# Reading the interface of a minibinder against a thermonuclease family protein

The starting design is a 68-residue minibinder that rests its fourth strand and second helix against a thermonuclease family protein from Nitrobacteraceae, possibly just one domain of that protein. All structures and binding effects here are computed predictions, with no experimental measurement behind them.

Target sequence: MRLYGIDAPEHDQLCRDPHGGHCRCGQVAANALVTFIGRQTLTCVEVDRDRYGRSAAVCSAGKVDLADWLVRGGLAIDWPRYSRGDHTPAEVDARSKRSGIWNGEFVEPWRYRLCVSAGGRPTGCSDEPMGRQQ

Starting design: MSKLKEELKKLAKYLGGNKLLIESEEYGTIFAEKKDGVITFKNVLSDKIKDFSEIEDIFDSIADILNE

Folding the sequences together gives this model.
Amino acid sequence: MRLYGIDAPEHDQLCRDPHGGHCRCGQVAANALVTFIGRQTLTCVEVDRDRYGRSAAVCSAGKVDLADWLVRGGLAIDWPRYSRGDHTPAEVDARSKRSGIWNGEFVEPWRYRLCVSAGGRPTGCSDEPMGRQQ
Amino acid sequence: MSKLKEELKKLAKYLGGNKLLIESEEYGTIFAEKKDGVITFKNVLSDKIKDFSEIEDIFDSIADILNE
Repeated sequence: MRLYGIDAPEHDQLCRDPHGGHCRCGQVAANALVTFIGRQTLTCVEVDRDRYGRSAAVCSAGKVDLADWLVRGGLAIDWPRYSRGDHTPAEVDARSKRSGIWNGEFVEPWRYRLCVSAGGRPTGCSDEPMGRQQ
Repeated sequence: MSKLKEELKKLAKYLGGNKLLIESEEYGTIFAEKKDGVITFKNVLSDKIKDFSEIEDIFDSIADILNE
């Protein structure tokens, strides 16, 4: 079950911190999510299915939408292809506060995946994707 | 059926009423229930899980099991 309308950095994807150093932003996002969930009950409602038949869901812990929380924290970004704008307020908030990945530089996870699938290395694809079609 | 879904299906204890429990060192302790189209998870995920997509794949597989 995928979180509706967001895209998080991949496991081996790197971001640039405000000093230009690399950070493992995909691992940071995963760790933050596990910590935030903790022992809370998650309530998930399917809202869509992707072209591969996978469920997209809105999941909440208490009154907190997990996808919105991740985007507002700069741990994931809005995925416009799927979100219909539902995460735009959270992303505007994160960008204005320079939260998480917005405090440095990053490549959109979908572009990172395209670069790696074309044979690029994670480090190169994390800055300027190889194999990106123009 | 994915390899992950098959593995979780083998680990699952079915508690009736579209409820299941997984207790695993690799995945953690996960209680899941489907009721009226809503799936709830109560979990302590394993610290061996280091990947955001892996978290989503686990929940996707459990949801698929409950939807069968």

On the binder's fourth strand, Ile39 and Phe41 form backbone hydrogen bonds with target Cys44 and Leu42. On the second helix, Phe52 and Ile55 cover a nonpolar patch that includes target Ala30 and Leu33, while Phe59 lies against target Leu42. The acidic binder residues Glu56, Asp57 and Asp60 meet the beginning of the target chain, from Met1 to Leu3.

Every mutation is made in the binder, and each mutant is compared with the incumbent, the best design up to that point.

## Aspartate 51 to serine and glutamate 56 to aspartate

This mutant is expected to be a weaker binder than the starting design. Loop residue Ser51 touches target His11, just as the aspartate does. On the helix, Asp56 stays against target Arg2 but loses the hydrogen bonds that Glu56 makes to the backbone of target Met1 and Leu3. Shorter reach at position 56 is a plausible cause, despite a new salt bridge between binder Asp57 and target Arg54.

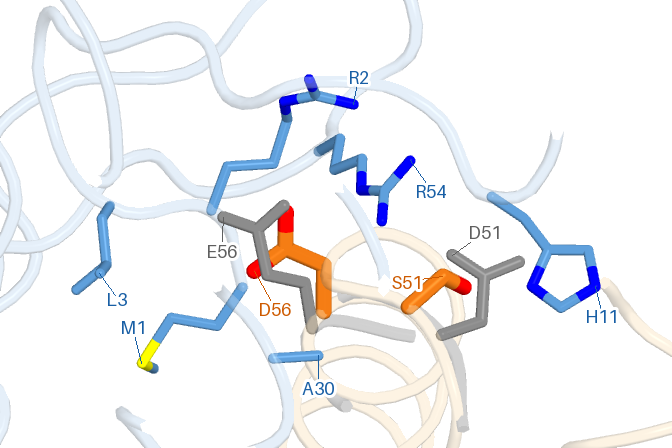
Glutamate 56 to aspartate and aspartate 51 to serine near target Met1, Arg2, Leu3 and His11, with old side chains gray, new ones orange and target residues blue. The close-ups each come from a single predicted structure, whose polar contacts are dashed; the text goes by what most predictions agree on, which may be fewer bonds.

## Isoleucine 55 to leucine and glutamate 56 to histidine

The pair brings a large predicted loss. In the incumbent, these helix neighbors join two surfaces: Ile55 sits on target Ala30, Leu33 and Val34, and Glu56 engages target Met1 to Leu3. Leucine shifts the branch point and histidine removes the negative charge. The mutant cannot be placed reliably on the target, so its contacts cannot tell us which change matters.

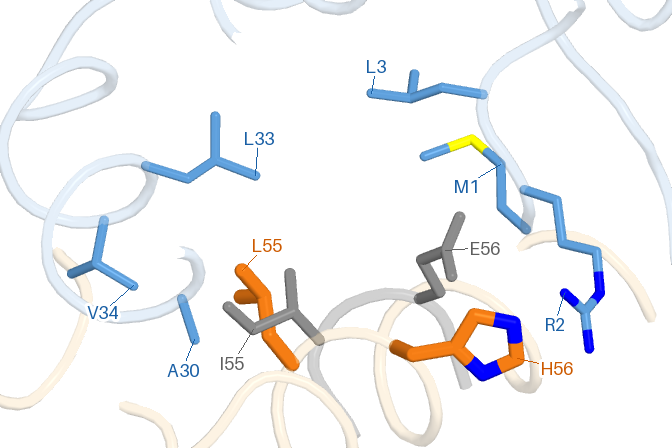
Isoleucine 55 to leucine and glutamate 56 to histidine near target Arg2, Leu3, Leu33 and Val34.

## Phenylalanine 41 to leucine and alanine 63 to valine

Predicted affinity is about unchanged, and the incumbent stays. Leu41 gives up the ring's packing against target Leu42 and Cys44 but preserves the backbone hydrogen bond to Leu42. Val63, on the helix, touches target Met1 as alanine does. Unless the two effects cancel, the ring at position 41 appears dispensable.

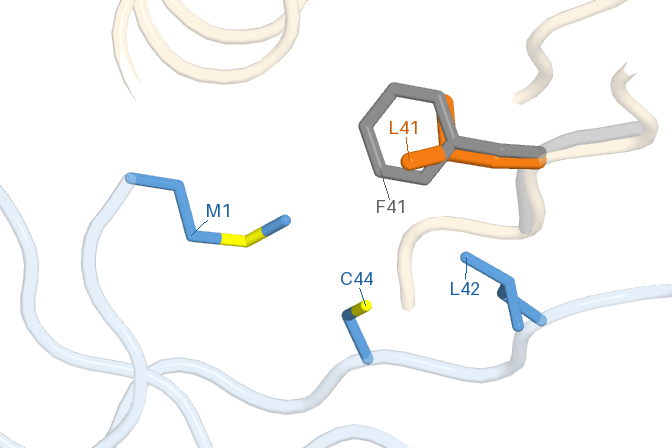
Phenylalanine 41 to leucine beside target Met1, Leu42 and Cys44.

## Valine 38 to leucine and isoleucine 55 to threonine

By the model, this mutant is much less likely to bind. The incumbent's Val38 rests on target Val45 from the fourth strand, while Ile55 covers the nonpolar patch. Threonine keeps isoleucine's branching but would bring a hydroxyl to that patch, which may be costly. With no trustworthy pose for the mutant, neither mutation can be singled out.

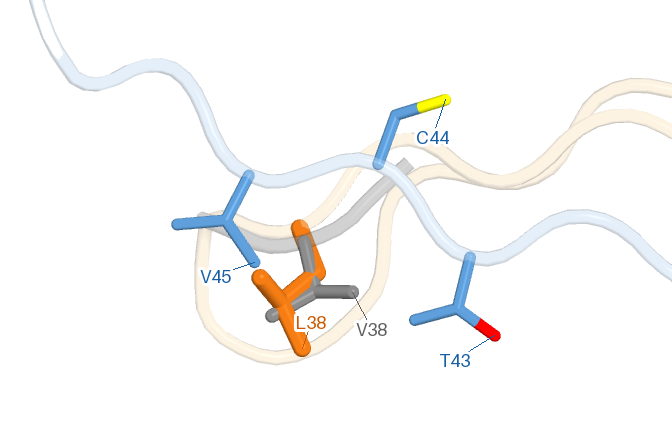
Valine 38 to leucine, laid onto the incumbent's pose, beside target Thr43, Cys44 and Val45.

## Aspartate 57 to tyrosine and aspartate 60 to valine

Together these helix mutations are expected to reduce affinity. The salt bridge from Asp57 to target Arg2 disappears, and Tyr57 only grazes target Arg54. Val60 still touches target Met1, but its hydrocarbon side chain cannot replace the aspartate's hydrogen bond to that residue's backbone. Either lost polar interaction could contribute.

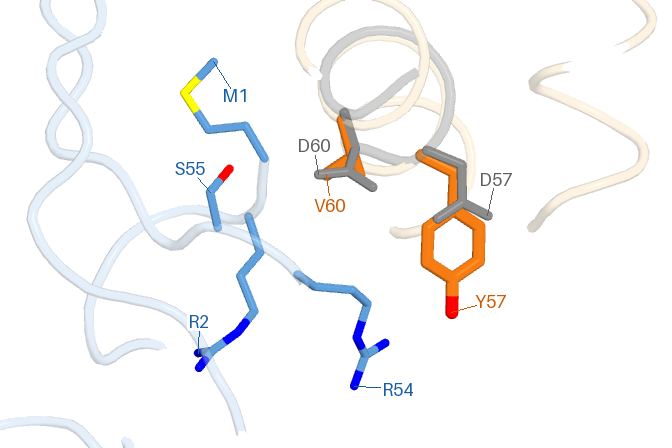
Aspartate 60 to valine and aspartate 57 to tyrosine near target Met1, Arg2 and Arg54.

## Isoleucine 55 to threonine and glutamate 56 to proline

A far weaker binder is expected, and no dependable pose emerges. Threonine again reduces the nonpolar surface offered to target Leu33 and its neighbors. Proline removes the carboxylate near target Arg2 and Leu3 and, lacking a backbone NH, may also distort the binder's helix.

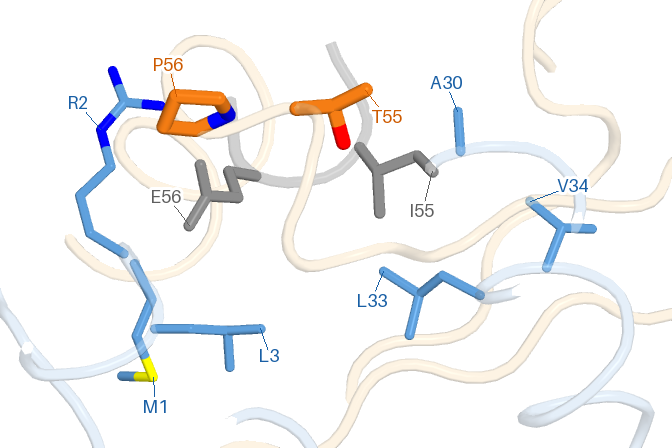
Isoleucine 55 to threonine and glutamate 56 to proline, laid onto the incumbent's pose, near target Arg2, Leu3 and Leu33.

## Aspartate 51 to serine and phenylalanine 52 to leucine

This mutant is expected to be a stronger binder, and it becomes the incumbent. Ser51 remains on target His11. Leu52 keeps the phenylalanine's contacts with target Ala8 and Leu70 but drops those with Ala29, Ala30 and Leu33. Elsewhere, binder Lys50 reaches target His11, Asp57 pairs with target Arg54, and Ile55 leaves target Val34.

Reduced packing does not readily explain a gain. Leucine may fit more comfortably, or removing a negative charge near target Glu10 may help, but the two mutations are not separated here.

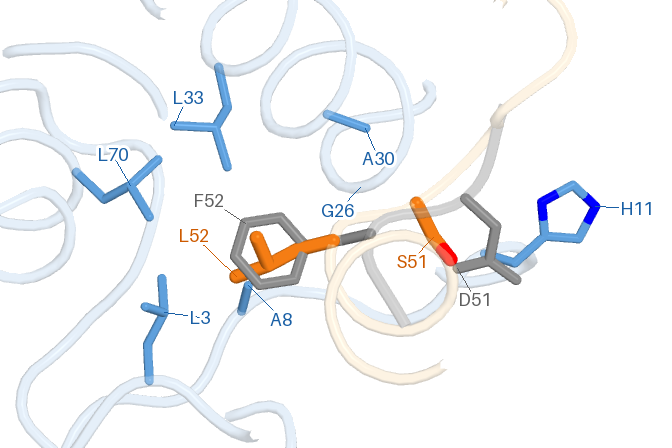
Phenylalanine 52 to leucine and aspartate 51 to serine near target Ala8, His11, Leu33 and Leu70.

## Asparagine 43 to proline

The model finds this mutant more likely to bind, so proline is carried forward. Asn43, on the fourth strand, only brushes target Ile37, Gly38, Arg39 and Leu42, whereas Pro43 settles against Ile37 and Leu42. Its nonpolar ring probably suits these aliphatic side chains and may also stiffen the local backbone. The predicted gain comes even though binder Asp57 loses its salt bridge to target Arg54.

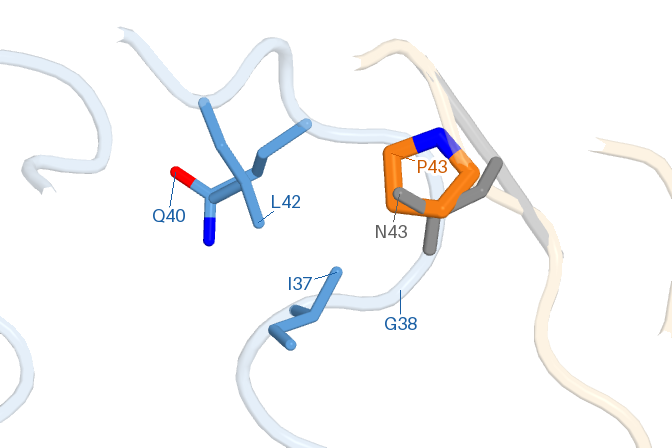
Asparagine 43 to proline beside target Ile37, Gly38 and Leu42.

## Lysine 13 to histidine

No appreciable change in affinity is predicted, and Lys13 stays. This position on the first strand has no lasting contact with the target as either residue. Binder Ile55 slips off target Leu33 in this model without an evident penalty.

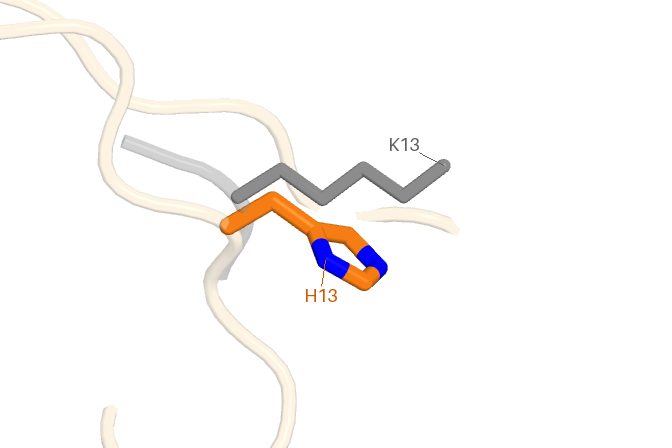
Lysine 13 to histidine, with no target residue close enough to draw.

## Phenylalanine 41 to tyrosine and isoleucine 55 to tyrosine

The result is a predicted loss. Tyr41 retains the backbone bond to target Leu42 and the packing on Cys44, and now packs against Leu42 as well. Tyr55 trades target Leu33 for Ala30 and Val34. These contacts do not explain the outcome, although a large ring with a polar tip may fit the nonpolar patch less well than isoleucine.

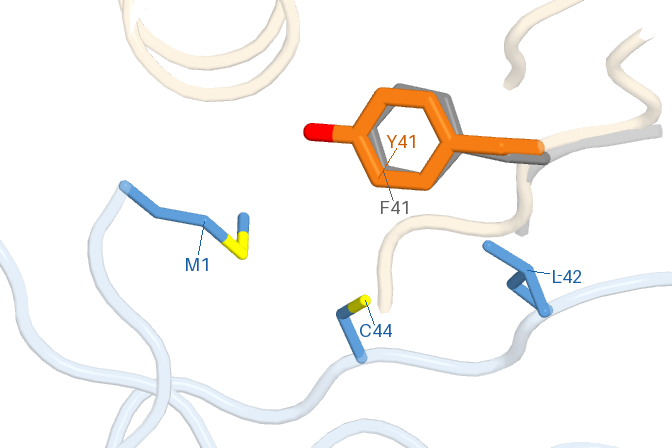
Phenylalanine 41 to tyrosine beside target Met1, Leu42 and Cys44.

## Lysine 50 to aspartate

This mutant is about as likely to bind as the incumbent, by the model, and is not adopted. Both loop residues touch target His11 and Gln27. Aspartate adds a hydrogen bond to His11, and binder Leu52 picks up target Leu33. A new hydrogen bond need not bring a net benefit, since its partners must give up bonds to water.

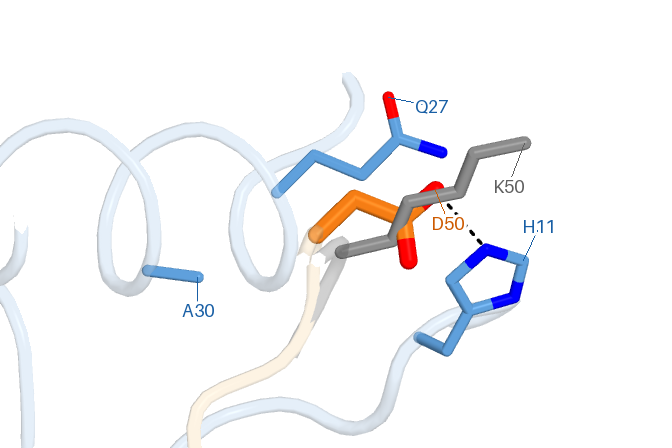
Lysine 50 to aspartate beside target His11, Gln27 and Ala30.

## Glutamate 6 to lysine and asparagine 67 to aspartate

These mutations are expected to enhance affinity, and both enter the incumbent. Position 6 is on the first helix and position 67 on the second, and neither keeps steady contact with the target before or after. The interface contacts therefore offer no explanation. An effect on the binder's own fold or charge distribution is possible.

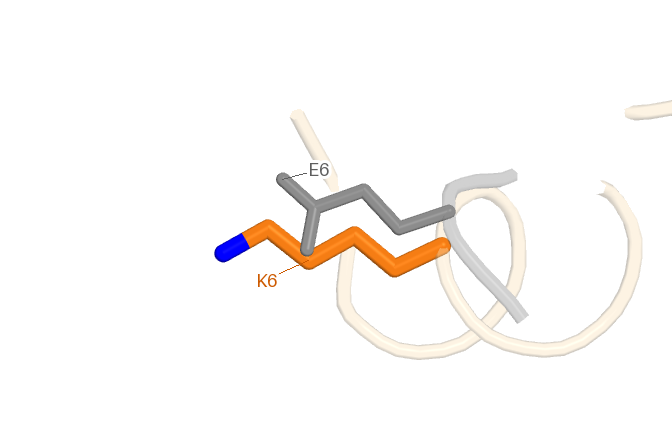
Glutamate 6 to lysine, with no target residue near enough to show.

## Phenylalanine 41 to methionine

Predicted binding holds level, and Phe41 remains. Methionine loses the packing on target Cys44 but keeps the backbone hydrogen bond to target Leu42. Binder Lys42 moves from target Thr41 to Arg39, and Phe59 gains target Met1. As with leucine, the inference is that the strand pairing here does not need an aromatic side chain.

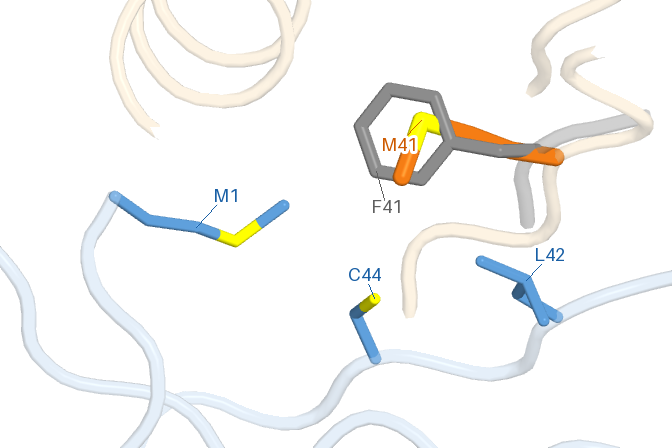
Phenylalanine 41 to methionine beside target Met1, Leu42 and Cys44.

## Isoleucine 39 to lysine and phenylalanine 59 to histidine

Lower affinity is predicted for this pair. Lys39 maintains the backbone bond to target Cys44 but loses isoleucine's packing on target Met1. His59 leaves target Leu42 and scarcely reaches Met1, while binder Asp60 loses its hydrogen bond to Met1. New contacts from binder Thr40, Phe41 and Glu56 apparently cannot make up for exchanging hydrophobic side chains for polar ones.

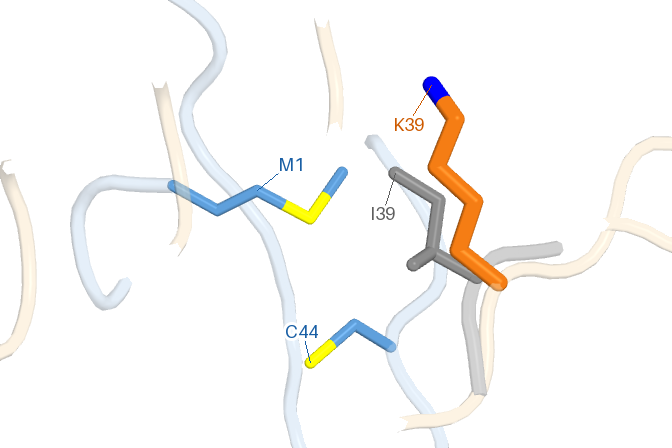
Isoleucine 39 to lysine beside target Met1 and Cys44.

## Proline 43 to aspartate and serine 51 to aspartate

By the model, this mutant is less likely to bind. Asp43 only skims target Ile37, Gly38 and Arg39, giving up proline's packing on Ile37 and Leu42. Asp51 gains hydrogen bonds to target His11 but sits close to the like charge of target Glu10, and binder Ile55 loses target Leu33. Both lost packing and repulsion are plausible costs.

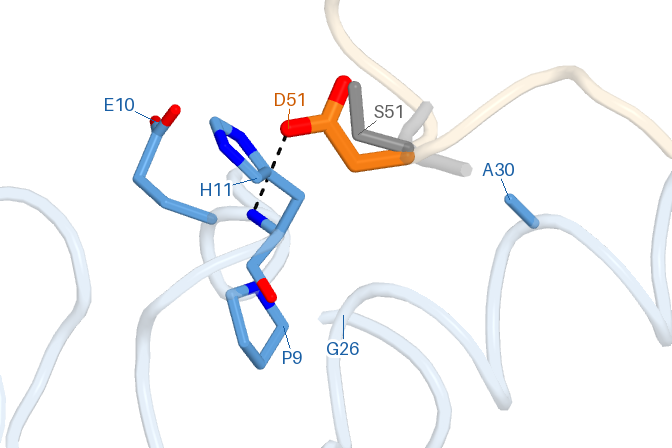
Serine 51 to aspartate near target Pro9, Glu10 and His11.

## Glycine 37 to arginine and phenylalanine 59 to glutamine

This combination is expected to bind more weakly. Loop residue Gly37 hardly touches target Cys44, whereas Arg37 adds a backbone hydrogen bond with target Glu46. Binder Glu56 and Asp57 also gain polar contacts, with target Met1 and Arg54 respectively. Gln59, however, makes only glancing contact with target Met1, Leu42 and Cys59, so the lost phenylalanine packing is the likelier cause.

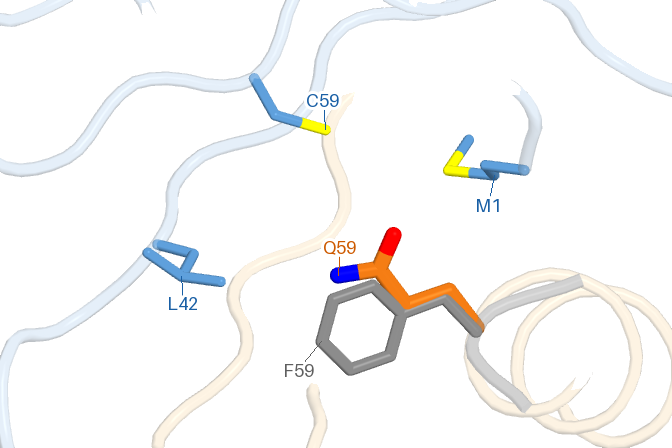
Phenylalanine 59 to glutamine near target Met1, Leu42 and Cys59.

## Phenylalanine 59 to lysine

On its own, this mutation gives a predicted loss. Lys59 abandons target Leu42 and merely grazes target Met1, Leu3 and Cys59. Binder Leu52 gains target Ala29, Ala30 and Leu33, but not to any net advantage. Together with the histidine and glutamine mutants, this suggests that position 59 needs a hydrophobic side chain against target Leu42.

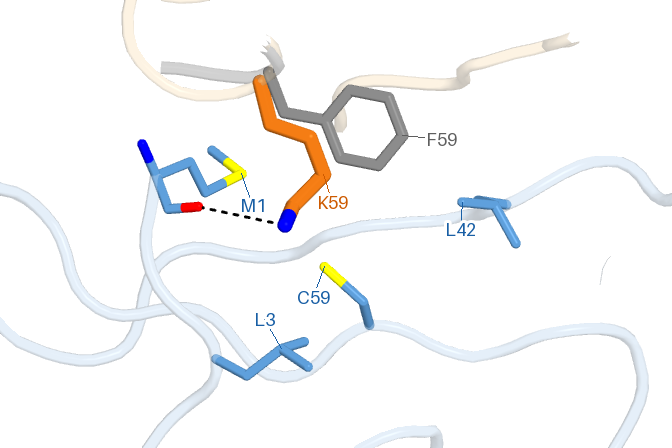
Phenylalanine 59 to lysine near target Met1, Leu3, Leu42 and Cys59.

## Valine 38 to alanine

Expected affinity is much the same, and valine is retained. The smaller alanine no longer packs on target Val45, making only light contact with it and with target Thr43 and Cys44. The valine's packing therefore seems to contribute little.

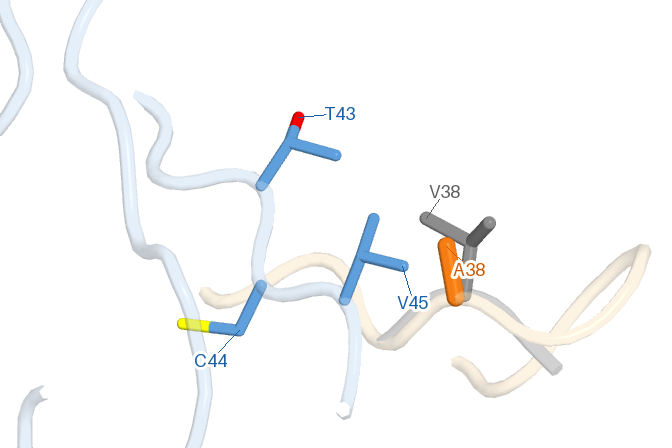
Valine 38 to alanine beside target Thr43, Cys44 and Val45.

## Glutamate 25 to aspartate and aspartate 57 to asparagine

The prediction is neutral, leaving the incumbent in place. Neither loop position 25 nor helix position 57 holds a persistent target contact in either design. The salt bridges of Asp57 come and go between models, which fits its charge being dispensable here.

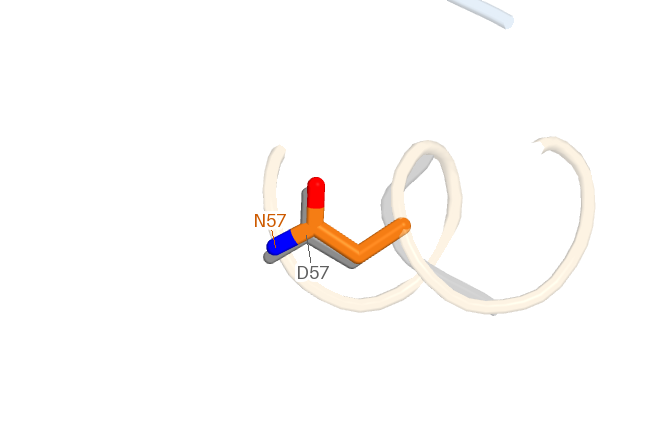
Aspartate 57 to asparagine, with no target residue close enough to appear.

## The final design

The best design overall carries glutamate 6 to lysine, asparagine 43 to proline, aspartate 51 to serine, phenylalanine 52 to leucine and asparagine 67 to aspartate. It is expected to be a much stronger binder than the starting design, and its interface is modelled with confidence.

Final sequence: MSKLKKELKKLAKYLGGNKLLIESEEYGTIFAEKKDGVITFKPVLSDKIKSLSEIEDIFDSIADILDE

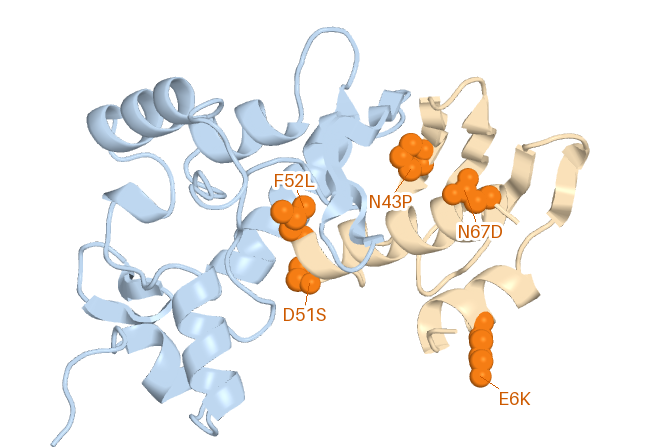
The whole final complex, with the target pale blue, the binder pale orange and side chains that differ from the start as orange spheres.

## What this target wants from a binder

The predictions favor a strand that pairs with target Cys44 and Leu42 through the backbone of binder positions 39 and 41. Position 41 tolerates leucine or methionine, and position 38 tolerates alanine. The clearest side-chain preferences, each supported by a single mutation, are proline at 43 against target Ile37 and Leu42, and phenylalanine at 59 against target Leu42.

Along the helix, the favored arrangement has Leu52 on target Ala8 and Leu70, Ile55 on target Leu33, and Glu56 and Asp60 hydrogen-bonded to the backbone of target Leu3 and Met1. In the adjoining loop, an uncharged Ser51 meets target His11. These preferences rest on paired mutations and are less certain, as is the unexplained benefit of binder Lys6 with Asp67.

The predictions argue against polar replacements at 59 and, more tentatively, against a negative charge at 43 or 51, lysine at 39, or valine at 60. Binder Ile55 and Glu56 are best preserved, since every mutant that alters either is predicted to bind more weakly, though always with a second mutation present.